The starting design is a 68-residue minibinder, two helices joined by a long loop, set against a PPPDE domain-containing protein from a flowering plant (Mesangiospermae). All structures and effects described here come from computation, not from experiment.

Target sequence: MICGVIKRKKKTGSHPVYLNVYDITPMNGYAYWFGLGIYHSGVQVHGVEYAFGAHEYTTTGIFEVEPKRCPGFMFRKSILIGRTDLGPREVRTFMEKLSEEYAGNTYNLITKNCNHFCNDACLGLAGKSIPHWVNRLARLAEL

Starting design: MTLEEKILDYIEEPNKIQFKAYYEASNSPSNKKSKGLKLDPNSEDFQKFLKKKIKESKKLVKEILKKL

Predicted complex (target, then binder):
Amino acid sequence: MICGVIKRKKKTGSHPVYLNVYDITPMNGYAYWFGLGIYHSGVQVHGVEYAFGAHEYTTTGIFEVEPKRCPGFMFRKSILIGRTDLGPREVRTFMEKLSEEYAGNTYNLITKNCNHFCNDACLGLAGKSIPHWVNRLARLAEL
Amino acid sequence: MTLEEKILDYIEEPNKIQFKAYYEASNSPSNKKSKGLKLDPNSEDFQKFLKKKIKESKKLVKEILKKL
């Protein structure tokens, strides 16, 4: 028997954090014509996609869907933002804490939307911001 | 139609769709966490809330366009 090198798994405990980006339905091309695309996004980690939506109550607007299957939107692309060492339970605890800042009645397309939630989540989980183009209209309002 | 008017019209439908996303996810078979929360997107309260939010969004977009 043989001189073999045993390779250890490099990413034990390291888990990918994706941003799943959706186009708004229906097929409206006007957003792309003006360069002001409006997108929905969700954060996928441990097989769950977390997103922020609107409703009229003071309870959380955070909801969960099957990754890439958010109803009402057209999936556009998935972006690997980074990696987290948090397991499923720790991520769920993190999301519960973050959800206190995202009541459904505070949703605003410009000042506090799904992409703001995803940016906060990606920063907390992976230490990285989402790409600026995903929330361009809202970012212009901040200047 | 002016460019401003086209953009302001454009944001109305995305507001409606994004405001319905929570309700649709709540009723989705794949949703494990929203069980028991019955939201009515046709209720008077929701429609009033939606109209207010669309108006606010249009005002903000109008201010953004002034900066460009």

Helix 1 of the binder lies along a largely hydrophobic surface that includes target I24, I38, F63, F73 and Y107. The loop passes target Y57, E64 and R92, and helix 2 runs from target H55 and E56 past L109 and I110 to the target's C-terminal end. Each mutant is compared with its parent, the best design at that point.

## I11V and V61Y

The I11V/V61Y mutant does essentially nothing to predicted binding. In helix 1, I11 touches target I38, whereas the shorter V11 meets L109. In helix 2, V61 rests on target I110, and the larger Y61 reaches L137. Each position trades one hydrophobic partner for another, which may explain the even result. Neither mutation is kept.

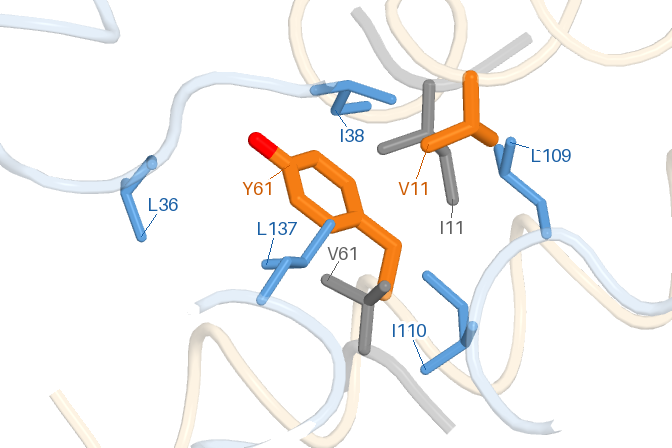
V61Y and I11V are shown near target I38, L109, I110 and L137, with old side chains in gray, new ones in orange and target residues in blue. Throughout, dashed lines are the polar contacts of just the one model drawn; the text goes by what most predictions agree on, which may be fewer bonds.

## Q18M

Predicted binding strength for Q18M seems level with the parent. Q18, in helix 1, lies against target I24, F73 and Y107 and hydrogen-bonds to Y107 and the backbone of Y39. Methionine gives up those bonds but adds contact with target H40 and C114, so extra packing plausibly offsets the polar loss. Q18 stays.

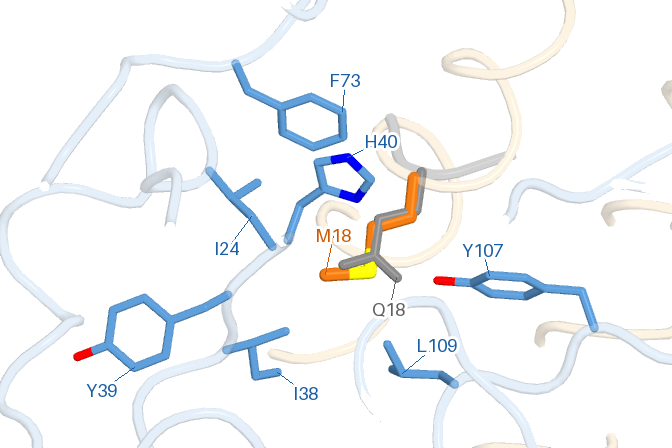
Q18M is shown with target I24, Y39, H40, F73 and Y107.

## F49R and E56D

The F49R/E56D mutant, set against the parent, is predicted to be a weaker binder. In helix 2 of the parent, F49 covers target H55, E56 and N105, while the binder's own E56 only grazes target N108. The mutant cannot be placed reliably on the target, so its contacts are unknown. Replacing an aromatic ring with a flexible, charged side chain is a possible cause, but the mutations cannot be separated, and both are dropped.

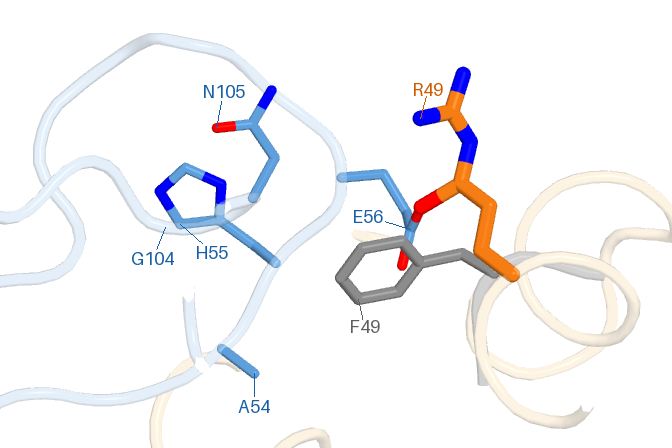
F49R is shown with target A54, H55, E56 and N105.

## K33F and F46A

With K33F and F46A, the binder is expected to bind far more tightly. In the loop, K33 touches target E64 and R92, holding its positive charge close to that of the arginine. F33 removes this pairing and settles among target Y50, T60, I62, E64, R92, M95, E96 and S99. In helix 2, F46A gives up most of a contact with target E56. Filling a partly hydrophobic pocket while relieving repulsion is the likeliest explanation, although neither mutation is tested alone. The double mutant becomes the parent.

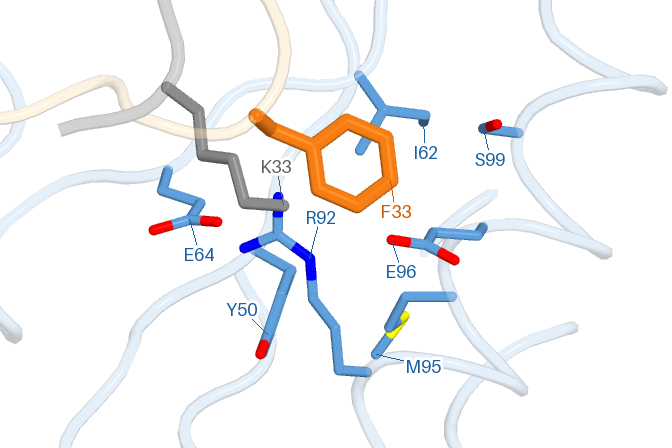
K33F is shown with target Y50, I62, E64, R92, M95, E96 and S99.

## F33L and D45Y

The F33L/D45Y mutant reduces predicted binding. L33 still touches target Y50, I62 and E64 but no longer reaches T60 or the helix bearing R92, M95, E96 and S99. In helix 2, D45 scarcely meets target E56, whereas Y45 hydrogen-bonds to its backbone and lies against E56 and Y57. These additions apparently fail to make up for a less completely filled pocket, and the parent is retained.

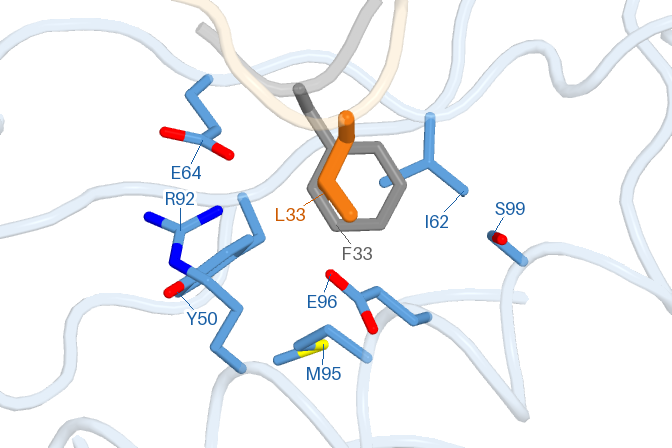
F33L is shown with target Y50, I62, E64, R92 and M95.

## Y22L and E24S

Computed binding strength for Y22L/E24S seems lower than for the parent. Both positions are in helix 1. In the parent, Y22 hydrogen-bonds to target H40 and Y107 and also contacts G53, A54, F63 and F73. Leucine keeps target G53, A54 and F63 and adds H55, but loses H40, F73 and Y107. Residue 24 touches target P71 as either glutamate or serine, so the missing ring and hydroxyl at position 22 are the more probable cause. Neither mutation is carried forward.

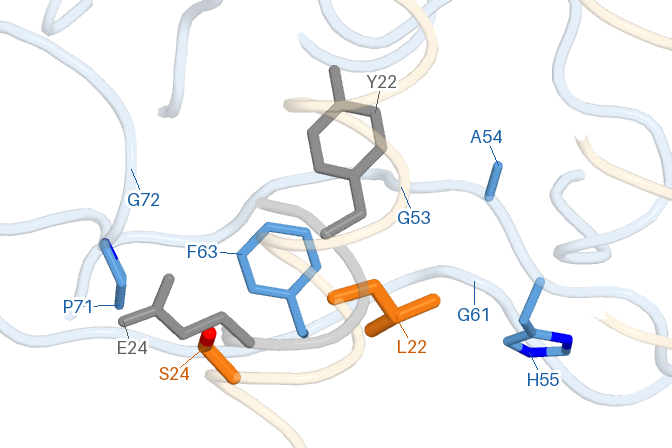
Y22L and E24S are shown with target G53, A54, H55, F63 and P71.

## Y10L and K67M

The Y10L/K67M mutant, set against the parent, is modelled as an equivalent binder. Y10, in helix 1, contacts target M27, A31 and I38 and hydrogen-bonds to the I38 backbone, while L10 meets target Y32 and W33, with a backbone bond to W33. At the end of helix 2, K67M replaces a hydrogen bond to the backbone of target L143 with packing against the same residue. The new contacts seem to be worth about as much as the old, and the parent stands.

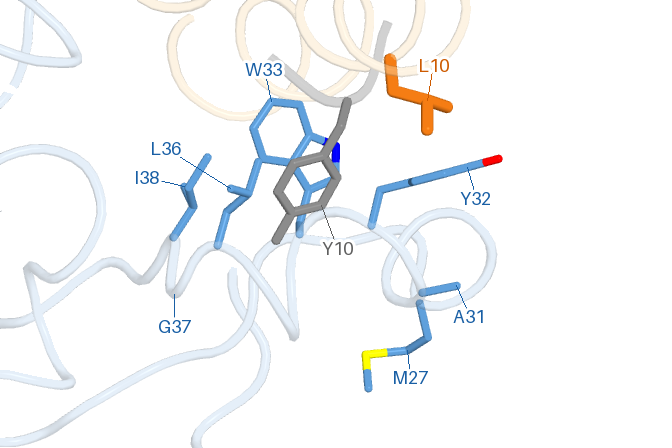
Y10L is shown with target M27, A31, Y32, W33 and I38.

## A21S

The A21S mutant is one to drop, as it is predicted to bind the target worse. The methyl group of A21, in helix 1, sits against target G72 and F73. Serine keeps the F73 contact and gains a hydrogen bond to the backbone of target P71, but loses G72. Binder Y10 also loses its bond to target I38. The new bond may not repay the cost of taking a hydroxyl out of water and into a snug, nonpolar site.

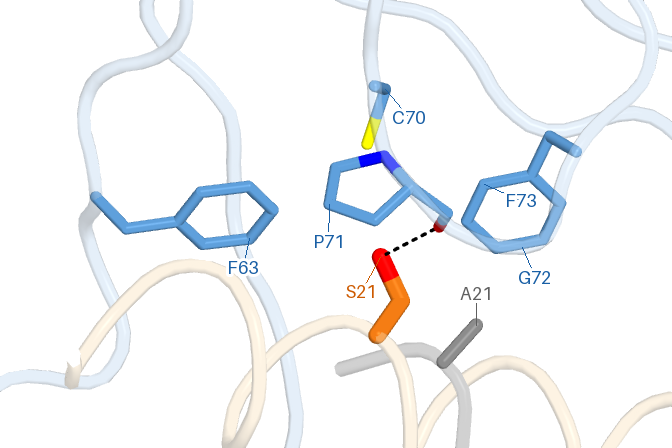
A21S is shown with target F63, P71, G72 and F73.

## S26F and L60Q

The S26F/L60Q mutant improves predicted binding. S26, late in helix 1, only brushes target F63, whereas F26 spreads over G53, H55, G61 and F63. In helix 2, Q60 preserves the leucine's contact with target I110 and adds a hydrogen bond to N108. The loop also gains hydrogen bonds, from binder K32, F33 and S34 to target R92, E64 and I62, respectively. Added aromatic packing and polar bonds may both contribute, and the mutations pass together into the new parent.

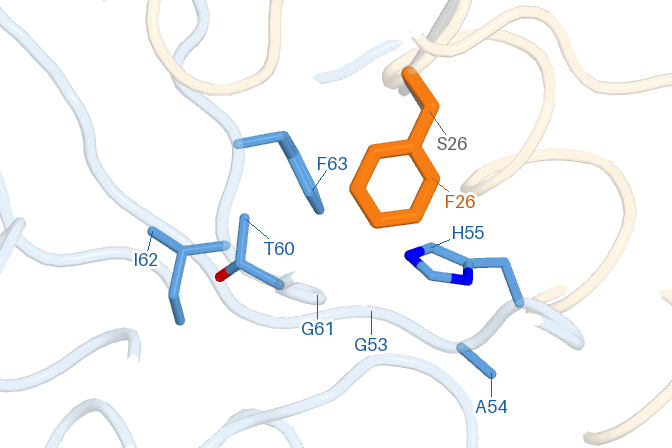
S26F is shown with target G53, H55, G61 and F63.

## Y10M and V61T

With Y10M and V61T, the binder is expected to bind just as tightly. Position 10 shifts from target M27 to Y32, and nearby helix 1 residues pick up target Y32 and W33. In exchange, binder P14 loses target I38, and binder Q18 loses its bond to target Y107. Position 61 makes no consistent contact as valine or threonine. Gains and losses appear to cancel, and neither mutation is kept.

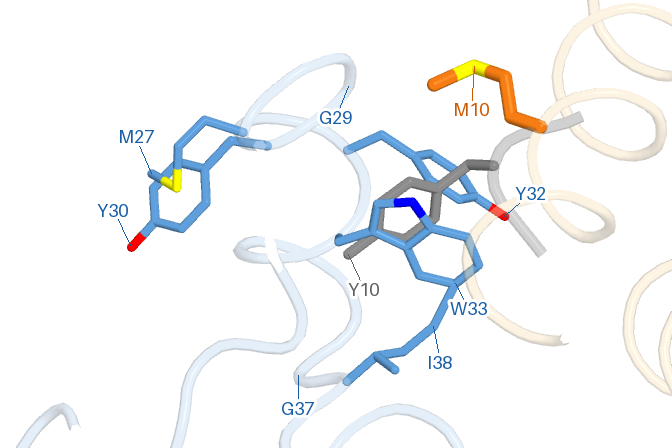
Y10M is shown with target M27, Y32, W33 and I38.

## F33M and F49M

In the model, the F33M/F49M mutant engages the target as strongly as the parent does. M33 loses target Y50, R92 and S99 but holds I62, F63, E64, M95 and E96. M49 retains target H55 and E56 while losing A54 and N105. Unlike leucine, methionine at position 33 still spans the pocket from strand to helix, which may be why it is tolerated. Both phenylalanines remain in the parent.

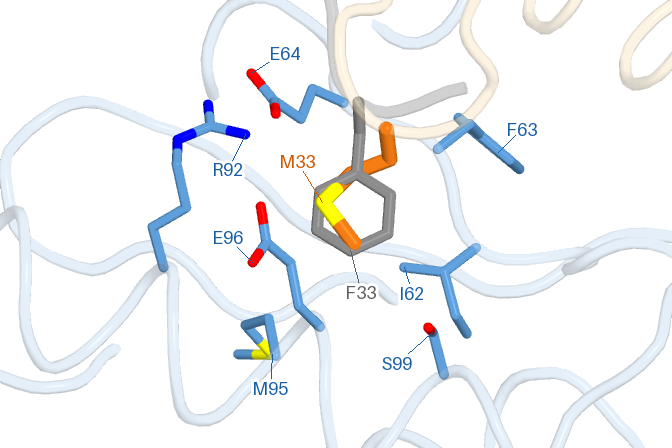
F33M is shown with target I62, F63, E64, M95 and E96.

## K53S

The K53S mutant brings no gain and no loss in predicted binding. K53, in helix 2, hydrogen-bonds to the backbone of target Y107, whereas the much shorter serine has no lasting contact. The bond therefore seems to contribute little, perhaps because water satisfies a flexible lysine about as well. The parent keeps K53.

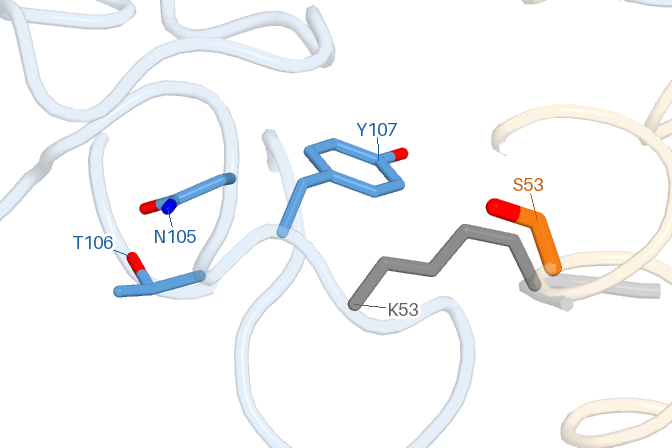
K53S is shown with target N105, T106 and Y107.

## P14V

The P14V mutant greatly improves predicted binding. P14, within helix 1, touches target I38, and V14 contacts both I24 and I38. Valine offers a branched hydrophobic side chain to these isoleucines and supplies the backbone NH that proline lacks, so better packing and a more regular helix are both plausible causes. Farther away, binder K35 gains a salt bridge with target E96, the backbone bond of binder K32 moves from target R92 to E64, and binder F26 loses target G53 and F63. This mutant becomes the parent.

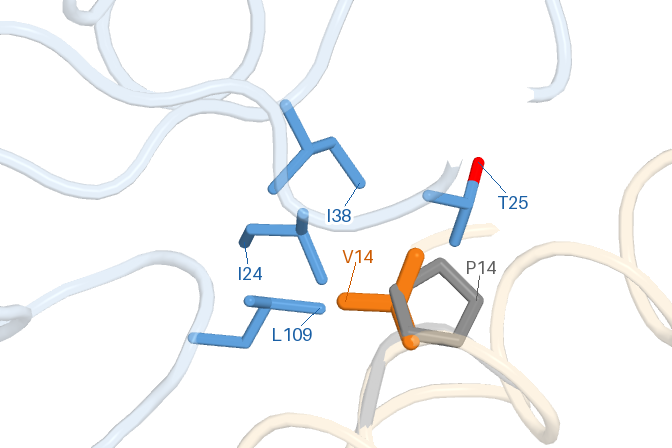
P14V is shown with target I24, T25, I38 and L109.

## K32F and K53T

Predicted binding strength for K32F/K53T seems level with the parent. Loop residue 32 bonds to target E64 through its backbone, so phenylalanine keeps that bond. The ring adds contact with target E96, but the salt bridge from binder K35 to E96 disappears, possibly an even trade. T53, like serine before it, loses the bond to target Y107. Neither mutation is kept.

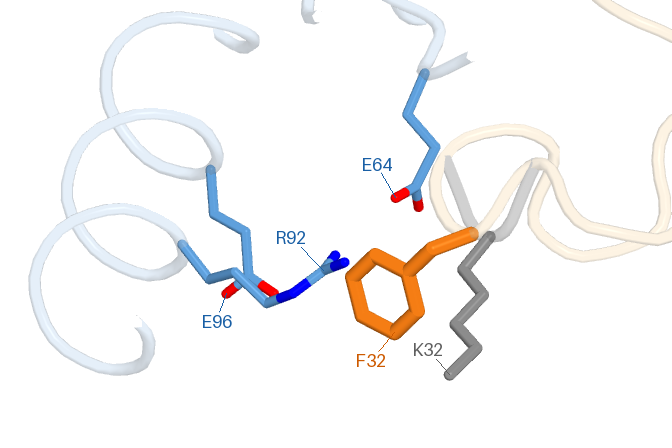
K32F is shown with target E64, R92 and E96.

## F49Y

The F49Y mutant, set against the parent, is computed to be an equivalent binder. The ring stays on target H55 and E56, and tyrosine adds a hydrogen bond to the H55 backbone. Contacts with target A54 and N105 are lost, as is that between binder S57 and target L109, which may cancel any benefit. F49 stays.

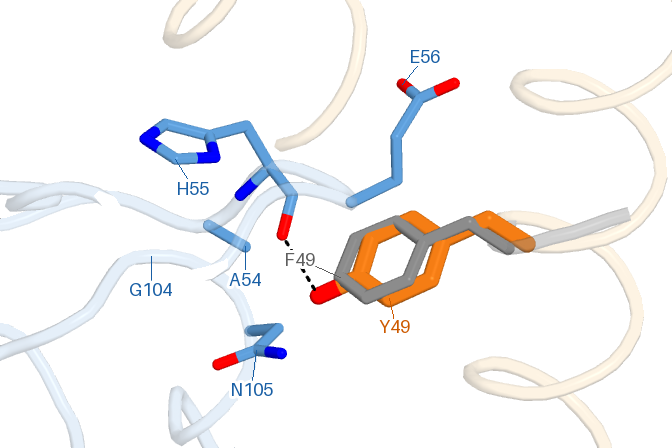
F49Y is shown with target A54, H55, E56 and N105.

## F26Y and F49Y

With F26Y and F49Y, the binder is expected to bind about as tightly as the parent. Y26 keeps the phenylalanine's contact with target H55, adds G61 and hydrogen-bonds to the T60 backbone. Y49 behaves as it does alone, and the salt bridge between binder K35 and target E96 is lost. The added hydroxyls seem to offer no net advantage, and the parent is unchanged.

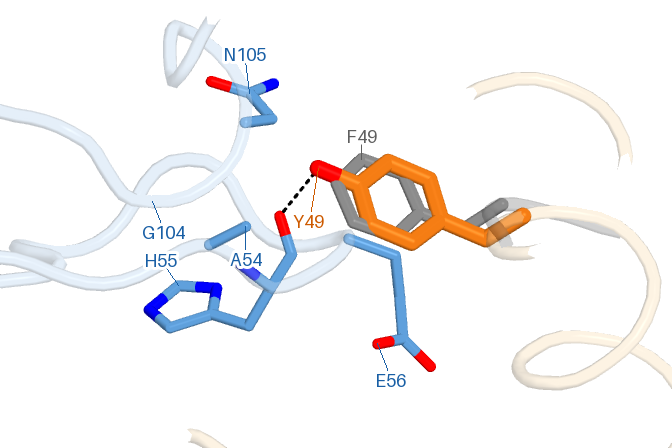
F49Y is shown with target A54, H55, E56, G104 and N105.

## The resulting design and the target's preferences

The best design of the series carries P14V, S26F, K33F, F46A and L60Q, and is predicted to bind far better than the starting design, with a confidently modelled interface.

Final design: MTLEEKILDYIEEVNKIQFKAYYEAFNSPSNKFSKGLKLDPNSEDAQKFLKKKIKESKKQVKEILKKL

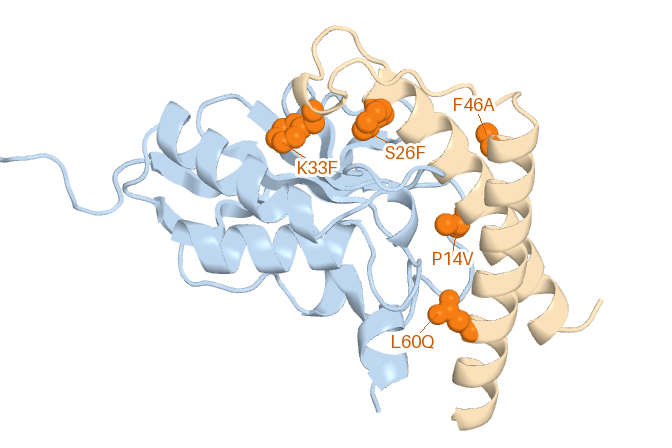
The whole final complex is shown with the target in pale blue, the binder in pale orange and the side chains that differ from the start as orange spheres.

The predictions favor an interface carried by helix 1 and one anchor in the loop. In helix 1, they favor valine over proline at position 14, against target I24 and I38, and a small nonpolar alanine at 21, against target G72 and F73. Tyrosine appears to suit position 22, where it bonds to target H40 and Y107. At loop position 33, the preference seems to be for a hydrophobic side chain long enough to reach from target I62 to M95, such as phenylalanine or methionine. An aromatic residue at 26 and glutamine at 60 are favored as a pair. Position 49 accepts phenylalanine, tyrosine or methionine over target H55 and E56, while positions 10, 11, 18, 32, 53, 61 and 67 tolerate the substitutions tried.

The predictions disfavor proline at 14 and serine at 21. On the less direct evidence of double mutants, they also disfavor lysine or leucine at 33, leucine at 22 and arginine at 49. An extra hydrogen bond does not by itself ensure better predicted binding, and the largest gains accompany fuller packing against the target's hydrophobic sites.